A nanobody against PqqD

The starting design is a nanobody (VHH) modelled against the pyrroloquinoline quinone biosynthesis protein PqqD from the Terrabacteria group. Its CDR3 runs along a target strand and reaches onto the neighbouring helices. All structures and binding changes here are computed, and none has been checked by measurement.

Target: MGWTRSSTPRLARGVRLRWDPGRGRHLLLLPERVVVLNETAGAILELCDGERPVSDVVREMEARYGARGIESDVLEFLERMNEEGWIT

Starting binder, numbered sequentially rather than by an antibody scheme: QVQLVESGGGLVQAGGSLRLSCAASGSISSISSMGWYRQAPGKERELVAAINSGGTIKYADSVKGRFTISRDNAKNTVYLQMNSLKPEDTAVYYCNFATRRYGRIASISIIYWGKGTPVTVSS

In silico complex, binder last:
């Protein structure tokens, strides 16, 4: 049930990621609503291509933002997105 | 499932008043803003009024002094008191709630829209 560092997340069917230049944010477009993402949330979801394991998502995020020790935070975010039905 | 339910729209003569209300059906938490938008035929949806969780209020210039937004946080309900109505206020009025959820590094804001309540102001 839980997400692991070897999981390969992807956006669920009917869910699209779009850049909104007016807000300077990514949006997650759902059938009946819109979710506005902060910069980090958008970057994580851009990397969710169904082929890239979470461990590689973490490595990319750490490199991009000069961060360390964020694996559990990335997994927690992905768990939340999965609970909503937005990734698989 | 959360749905926003508007009420209070209808037909009114110019110079009259209406009070719109909007409540969430279902459990909703972490509301960061509540507001009202409107869309007249052939026009884009526009902001009318919004109130954030800190109590800061914003109005469109076209309604300042005539419309008042307020809320009841205990009931997750937002109101729009519309006074001195004009024919150009005719539109479908939509309520809007935004929530904010935070993780340590990533956050999202879920946007909910009501189905809209029509307001017609006759001259």
């Amino acid at each position: 049930m839980g997400w692991t560092r070897s999981s390969t997340p992807r956006l669920a069917r009917g869910v699209r990621l779009r850049w909104d230049p007016g807000r300077g944010r990514h949006l997650l477009l759902l059938p009946e609503r819109v979710v506005v993402l902060n910069e980090t949330a958008g970057a994580i979801l851009e990397l969710c291509d169904g082929e890239r394991p979470v461990s590689d998502v973490v490595r990319e995020m750490e490199a991009r933002y000069g961060a360390r020790g964020i694996e559990s935070d990335v997994l927690e975010f992905l768990e939340r997105m999965n609970e909503e039905g937005w990734i698989t | 499932q959360v749905q926003l339910v508007e009420s209070g729209g209808g037909l009114v003569q110019a110079g009259g008043s209406l009070r719109l209300s909007c409540a969430a059906s279902g459990s909703i938490s972490s509301i960061s803003s509540m507001g009202w938008y409107r869309q007249a035929p052939g026009k884009e949806r526009e902001l009318v009024a919004a109130i954030n969780s800190g109590g800061t209020i914003k109005y469109a210039d076209s309604v300042k002094g005539r419309f008042t937004i307020s809320r009841d946080n205990a009931k997750n309900t937002v109101y729009l008191q519309m006074n001195s109505l004009k024919p150009e206020d005719t539109a479908v009025y939509y309520c809007n709630f935004a929530t904010r959820r935070y993780g340590r590094i990533a956050s999202i804001s879920i946007i909910y829209w009501g189905k809209g309540t029509p307001v017609t102001v006759s001259s």

Binder S107, S109 and I111 pair backbone to backbone with target N38, V36 and V34, respectively. Between them, I108 and I110 lie on a hydrophobic patch around target V35 and W86. Binder R101 and R104 form salt bridges with target E84 and D73. Every mutation below is in the binder.

The first variant combines R104→Y and I105→N. R104 pairs with target D73, while I105 packs against target T40, I70 and D73. This variant may well bind far less tightly than the starting design, which remains the running best. No reliable pose emerges, but losing a positive charge and a hydrophobic side chain together is a plausible cause.

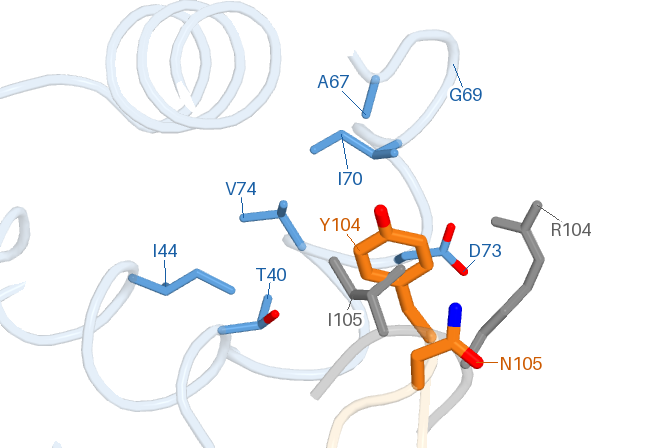
R104→Y and I105→N laid onto the earlier pose near target T40, I70 and D73, with old side chains gray, new ones orange and target residues blue. The close-ups each come from a single predicted structure, whose polar contacts are dashed; only those that persist from model to model count as bonds in the text.

G103→R replaces a glycine with no steady target contact. It is predicted to weaken binding and is dropped. The placement is uncertain; the loop may need glycine's flexibility or small size here.

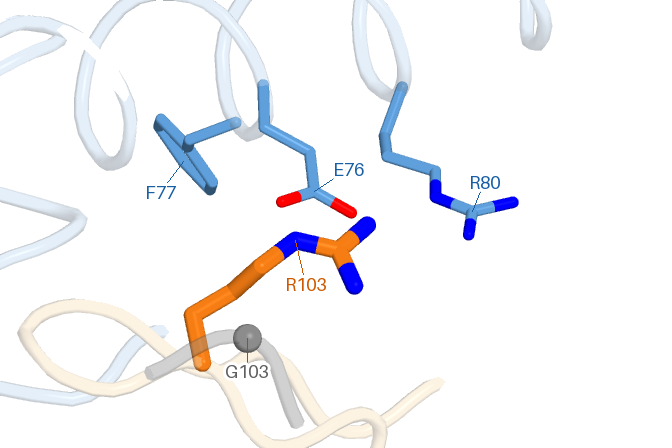
G103→R near target E76, F77 and R80.

Y102→I comes with I111→V. Y102 has no lasting contact, whereas I111 pairs with target V34 and packs against V36. As a result of these mutations, predicted affinity decreases, and neither is kept. The model cannot settle on a pose. Valine may cover target V36 less well, though either mutation could be responsible.

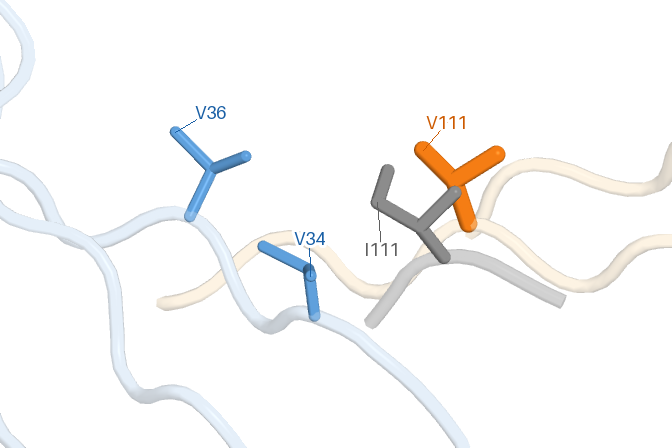
I111→V beside target V34 and V36.

R101→M, R104→K, S109→D and I111→A alter the salt bridges to target E84 and D73 and the residues paired with target V36 and V34. With this set included, the binder is expected to underperform the running best badly. No dependable pose is found. Methionine cannot form a salt bridge and aspartate is a poor strand former, so there are several possible causes.

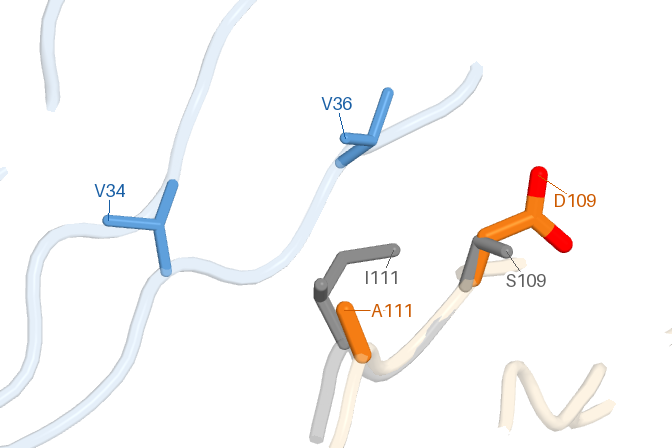
I111→A and S109→D beside target V34 and V36.

Y102→R changes the non-contacting tyrosine by itself. The modelled grip on the target tightens, and this variant becomes the running best. Arginine makes no steady contact either, and binder I105 loses its packing on target I70, so the contacts do not explain the gain.

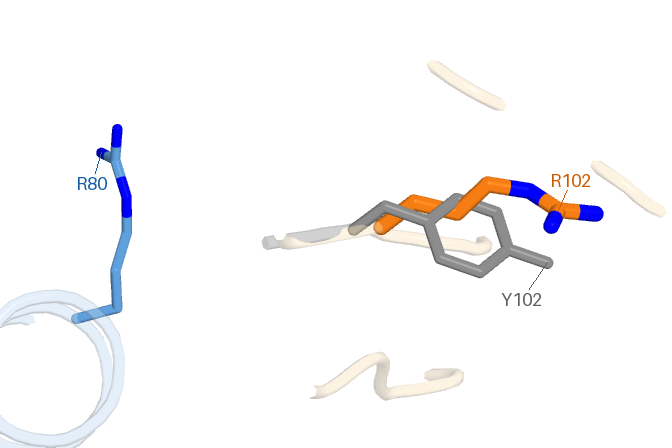
Y102→R near target R80.

S107→T is paired with I110→L. S107 hydrogen-bonds to target N38 through both backbone and side chain, and I110 rests on target V35 and W86. What this variant does to predicted binding is reduce it sharply, so it is set aside. Its pose is unresolved. Both mutations are conservative, which suggests that at least one site is sensitive to shape.

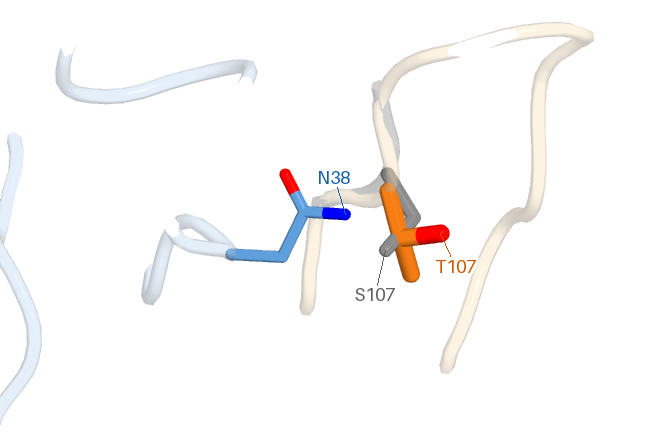
S107→T beside target N38.

The next variant carries R101→K, I108→V, I111→V and Y112→K. The old residues touch, in turn, target E84; the patch of V35, L37, M81 and W86; V34 and V36; and R33. It may well bind far less tightly than the running best. With no trustworthy pose, one guess is that lysine at 112 is repelled by target R33.

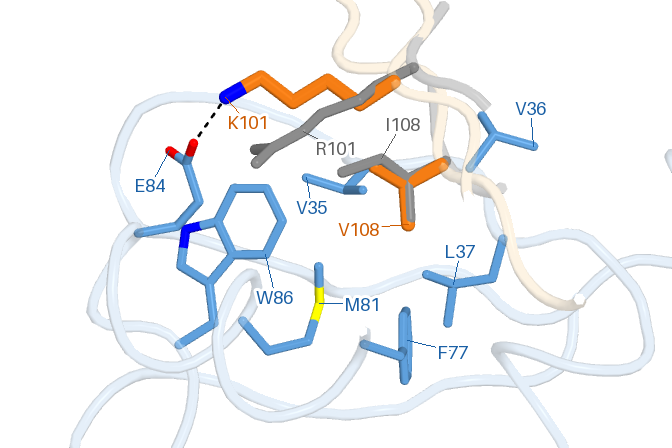
I108→V and R101→K near target V35, L37, M81, E84 and W86.

S107→F and I111→L change the residues paired with target N38 and V34. Together they greatly weaken computed binding and are discarded. No clear pose results. Phenylalanine may crowd target N38, and leucine favors a strand less than isoleucine does.

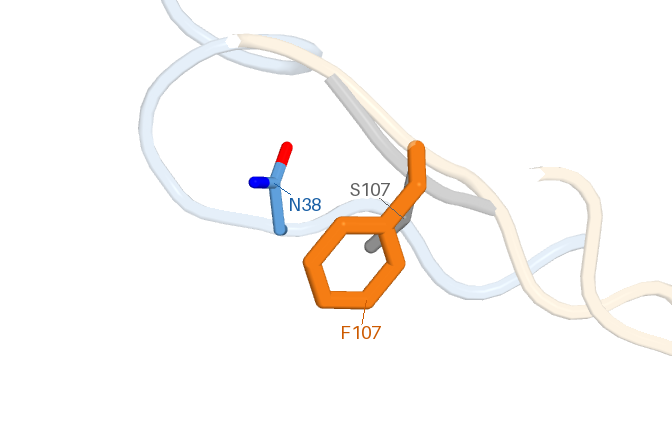
S107→F beside target N38.

I105→L and Y112→N replace an isoleucine lying on target T40 and D73 and a tyrosine lying on target R33. Predicted affinity decreases, and the running best stands. L105 keeps its backbone hydrogen bond to target T40 and adds packing on V74, but N112 only grazes target R33. Losing the ring against that arginine is the likelier cost.

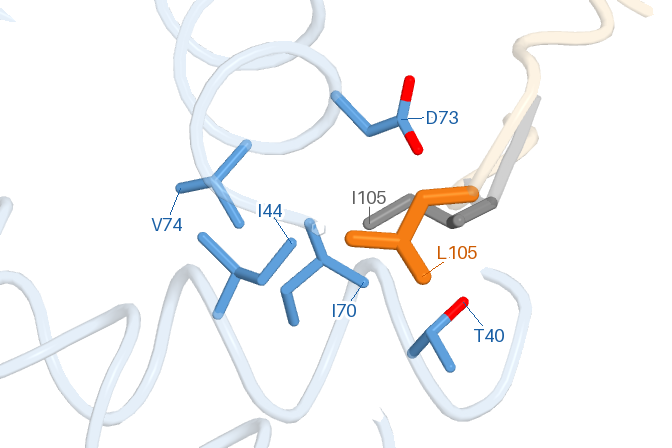
I105→L among target T40, I70, D73 and V74.

I108→V and I111→F change the residue on the hydrophobic patch and the one paired with target V34. With both included, the binder is expected to fall far short of the running best. V108 no longer reaches target W86. F111 still packs on target V36 but loses the backbone bond to V34, suggesting that the ring disturbs the strand pairing.

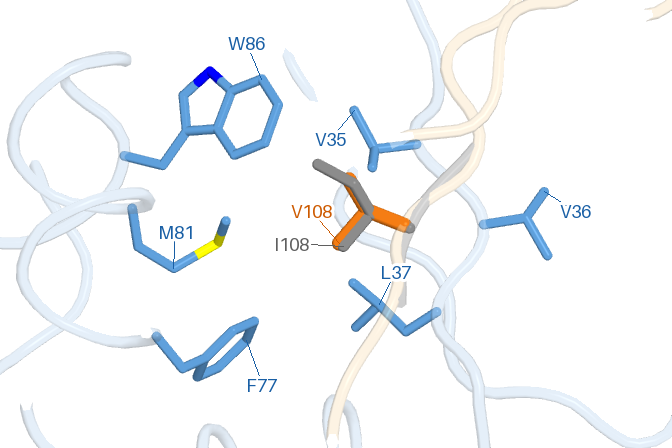
I108→V against target V35, L37, M81 and W86.

A98→E changes a residue with no steady contact, and the accompanying S109→I changes the backbone partner of target V36. The predicted grip tightens, and both mutations join the running best. E98 makes no steady contact, and I109 keeps the same backbone bond. Beta-branched isoleucine may steady the strand, but its effect is not isolated.

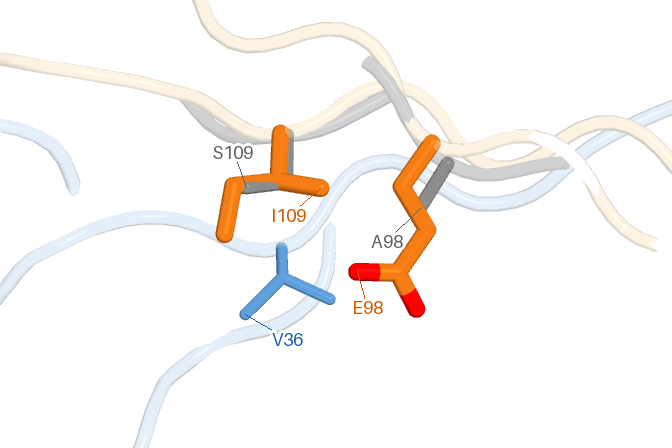
S109→I and A98→E, with target V36.

R102→G, I108→L, I109→Y and Y112→F replace a non-contacting arginine and the residues on the patch, target V36 and target R33. Their computed effect is to reduce binding greatly, and none is kept. L108 trades target W86 for F77, Y109 packs on target V36 and N38, and G102 and F112 merely brush target R80 and R33. Binder I110 loses target W86, I111 its backbone bond to target V34, and S107 its side-chain bond to target N38. That end of the strand appears to lift away.

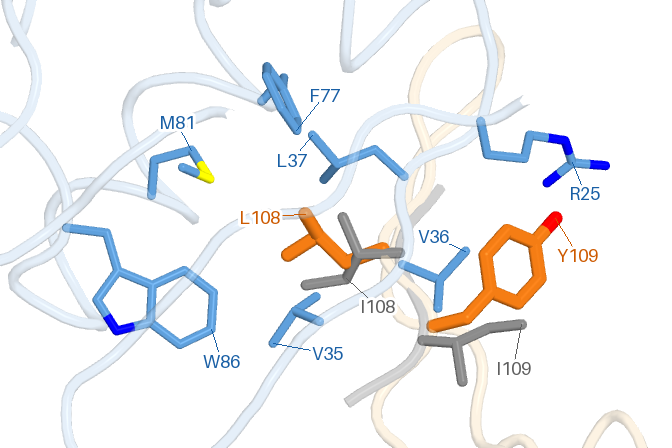
I108→L and I109→Y near target V35, V36, L37, F77 and W86.

I109→L and Y112→W again change the partners of target V36 and R33. This variant may well bind about as tightly as the running best, which stays in place. L109 keeps the backbone bond and adds packing on target V36, while W112 lies on target R33. The replacements seem to do much the same job as their predecessors.

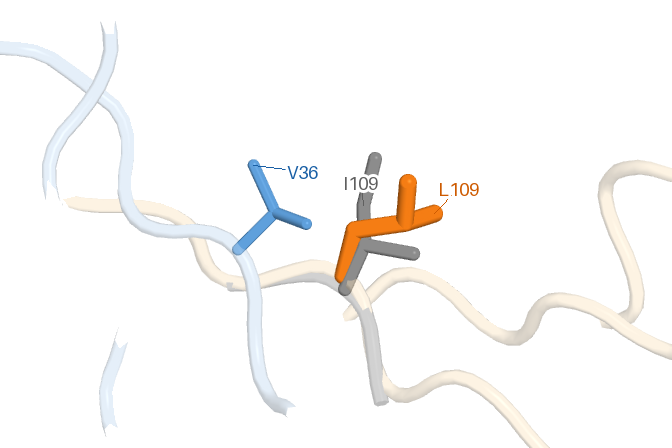
I109→L beside target V36.

S32→I in CDR1, K58→N in CDR2 and R100→L in CDR3 replace residues with no steady contact; they come with I108→V on the patch. The set is predicted to strengthen binding and is carried forward whole. The first three still make no steady contact, and V108 keeps only target V35 and L37. Binder I105 gains target V74, while S107 loses its side-chain bond to target N38. These contacts do not explain the gain, but they suggest that valine at 108 was not the main problem in earlier variants.

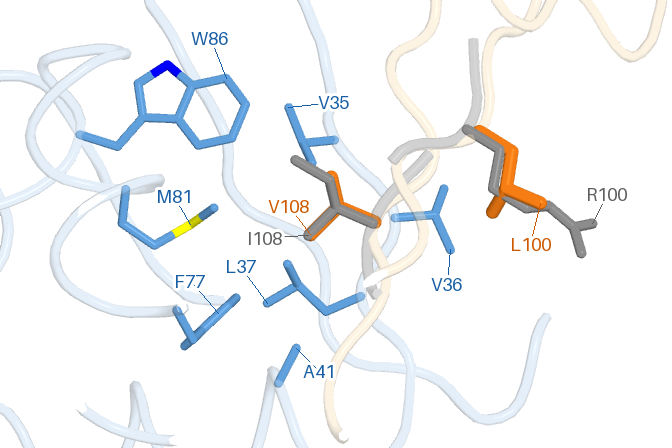
I108→V and R100→L near target V35, L37, M81 and W86.

R104→K, I105→L, S107→A and Y112→P change residues touching, in turn, target D73; T40, D73 and V74; N38; and R33. Modelled affinity drops steeply, and the variant is left behind. Its pose is uncertain. Proline may distort the end of the strand, and lysine may pair less well with target D73.

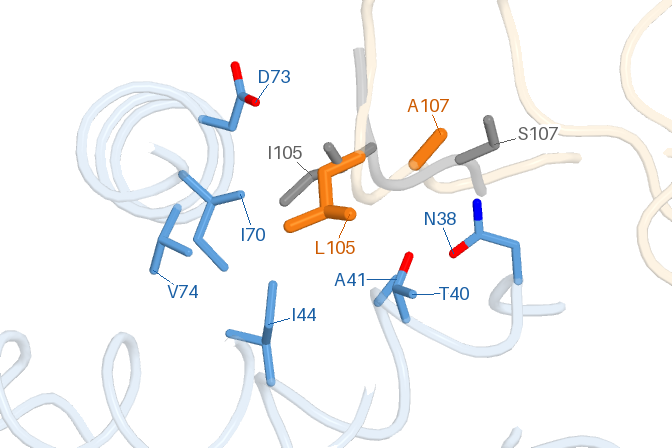
I105→L and S107→A near target N38, T40, D73 and V74.

R101→G, I105→L, A106→V and V108→S alter the salt bridge to target E84 and the packing around target T40, A41, F77, V35 and L37. With them, the binder is expected to trail the running best by a wide margin. No convincing pose appears. The lost charge, crowding at 106 or a polar serine on the patch could each contribute.

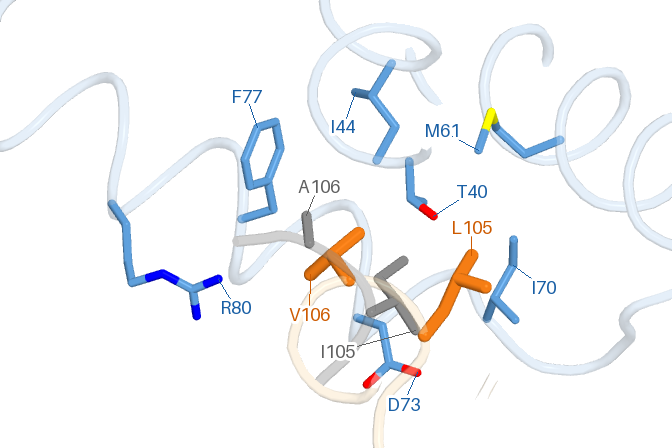
I105→L and A106→V near target T40, D73 and F77.

The best design overall carries S32→I, K58→N, A98→E, R100→L, Y102→R, I108→V and S109→I. It has a confidently modelled interface and is predicted to bind far better than the start.

Its sequence: QVQLVESGGGLVQAGGSLRLSCAASGSISSIISMGWYRQAPGKERELVAAINSGGTINYADSVKGRFTISRDNAKNTVYLQMNSLKPEDTAVYYCNFETLRRGRIASVIIIYWGKGTPVTVSS

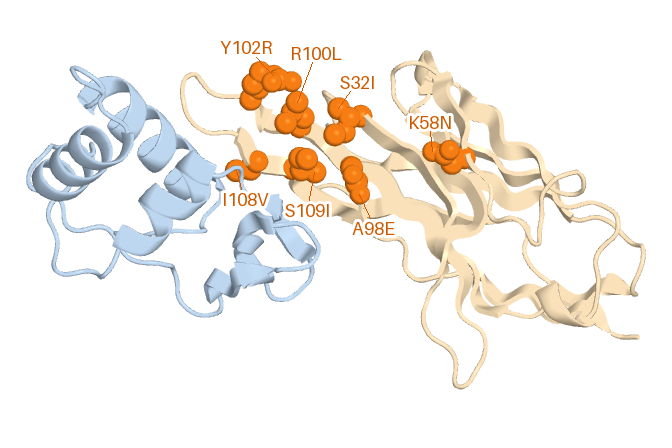
The whole final complex, with the target pale blue, the binder pale orange and side chains that differ from the start as orange spheres.

Against this target, the predictions favor a CDR3 strand paired with target N38, V36 and V34 through binder positions 107, 109 and 111. They favor serine at 107, isoleucine or leucine at 109, and isoleucine at 111. The hydrophobic patch suits valine or isoleucine at 108 and isoleucine at 110, and target R33 suits tyrosine or tryptophan at 112. On the helices, the favored designs keep R101 and R104 for target E84 and D73, I105 against target T40, and a small A106 against target A41 and F77. Glycine at 103 and arginine at 102 are preferred despite making no steady contact.

The predictions argue against removing the salt bridges, adding bulk at 103, 107 or 111, and placing polar residues on the hydrophobic contacts. Only the preferences at 102 and 103 come from single mutations; the rest are inferred from combinations.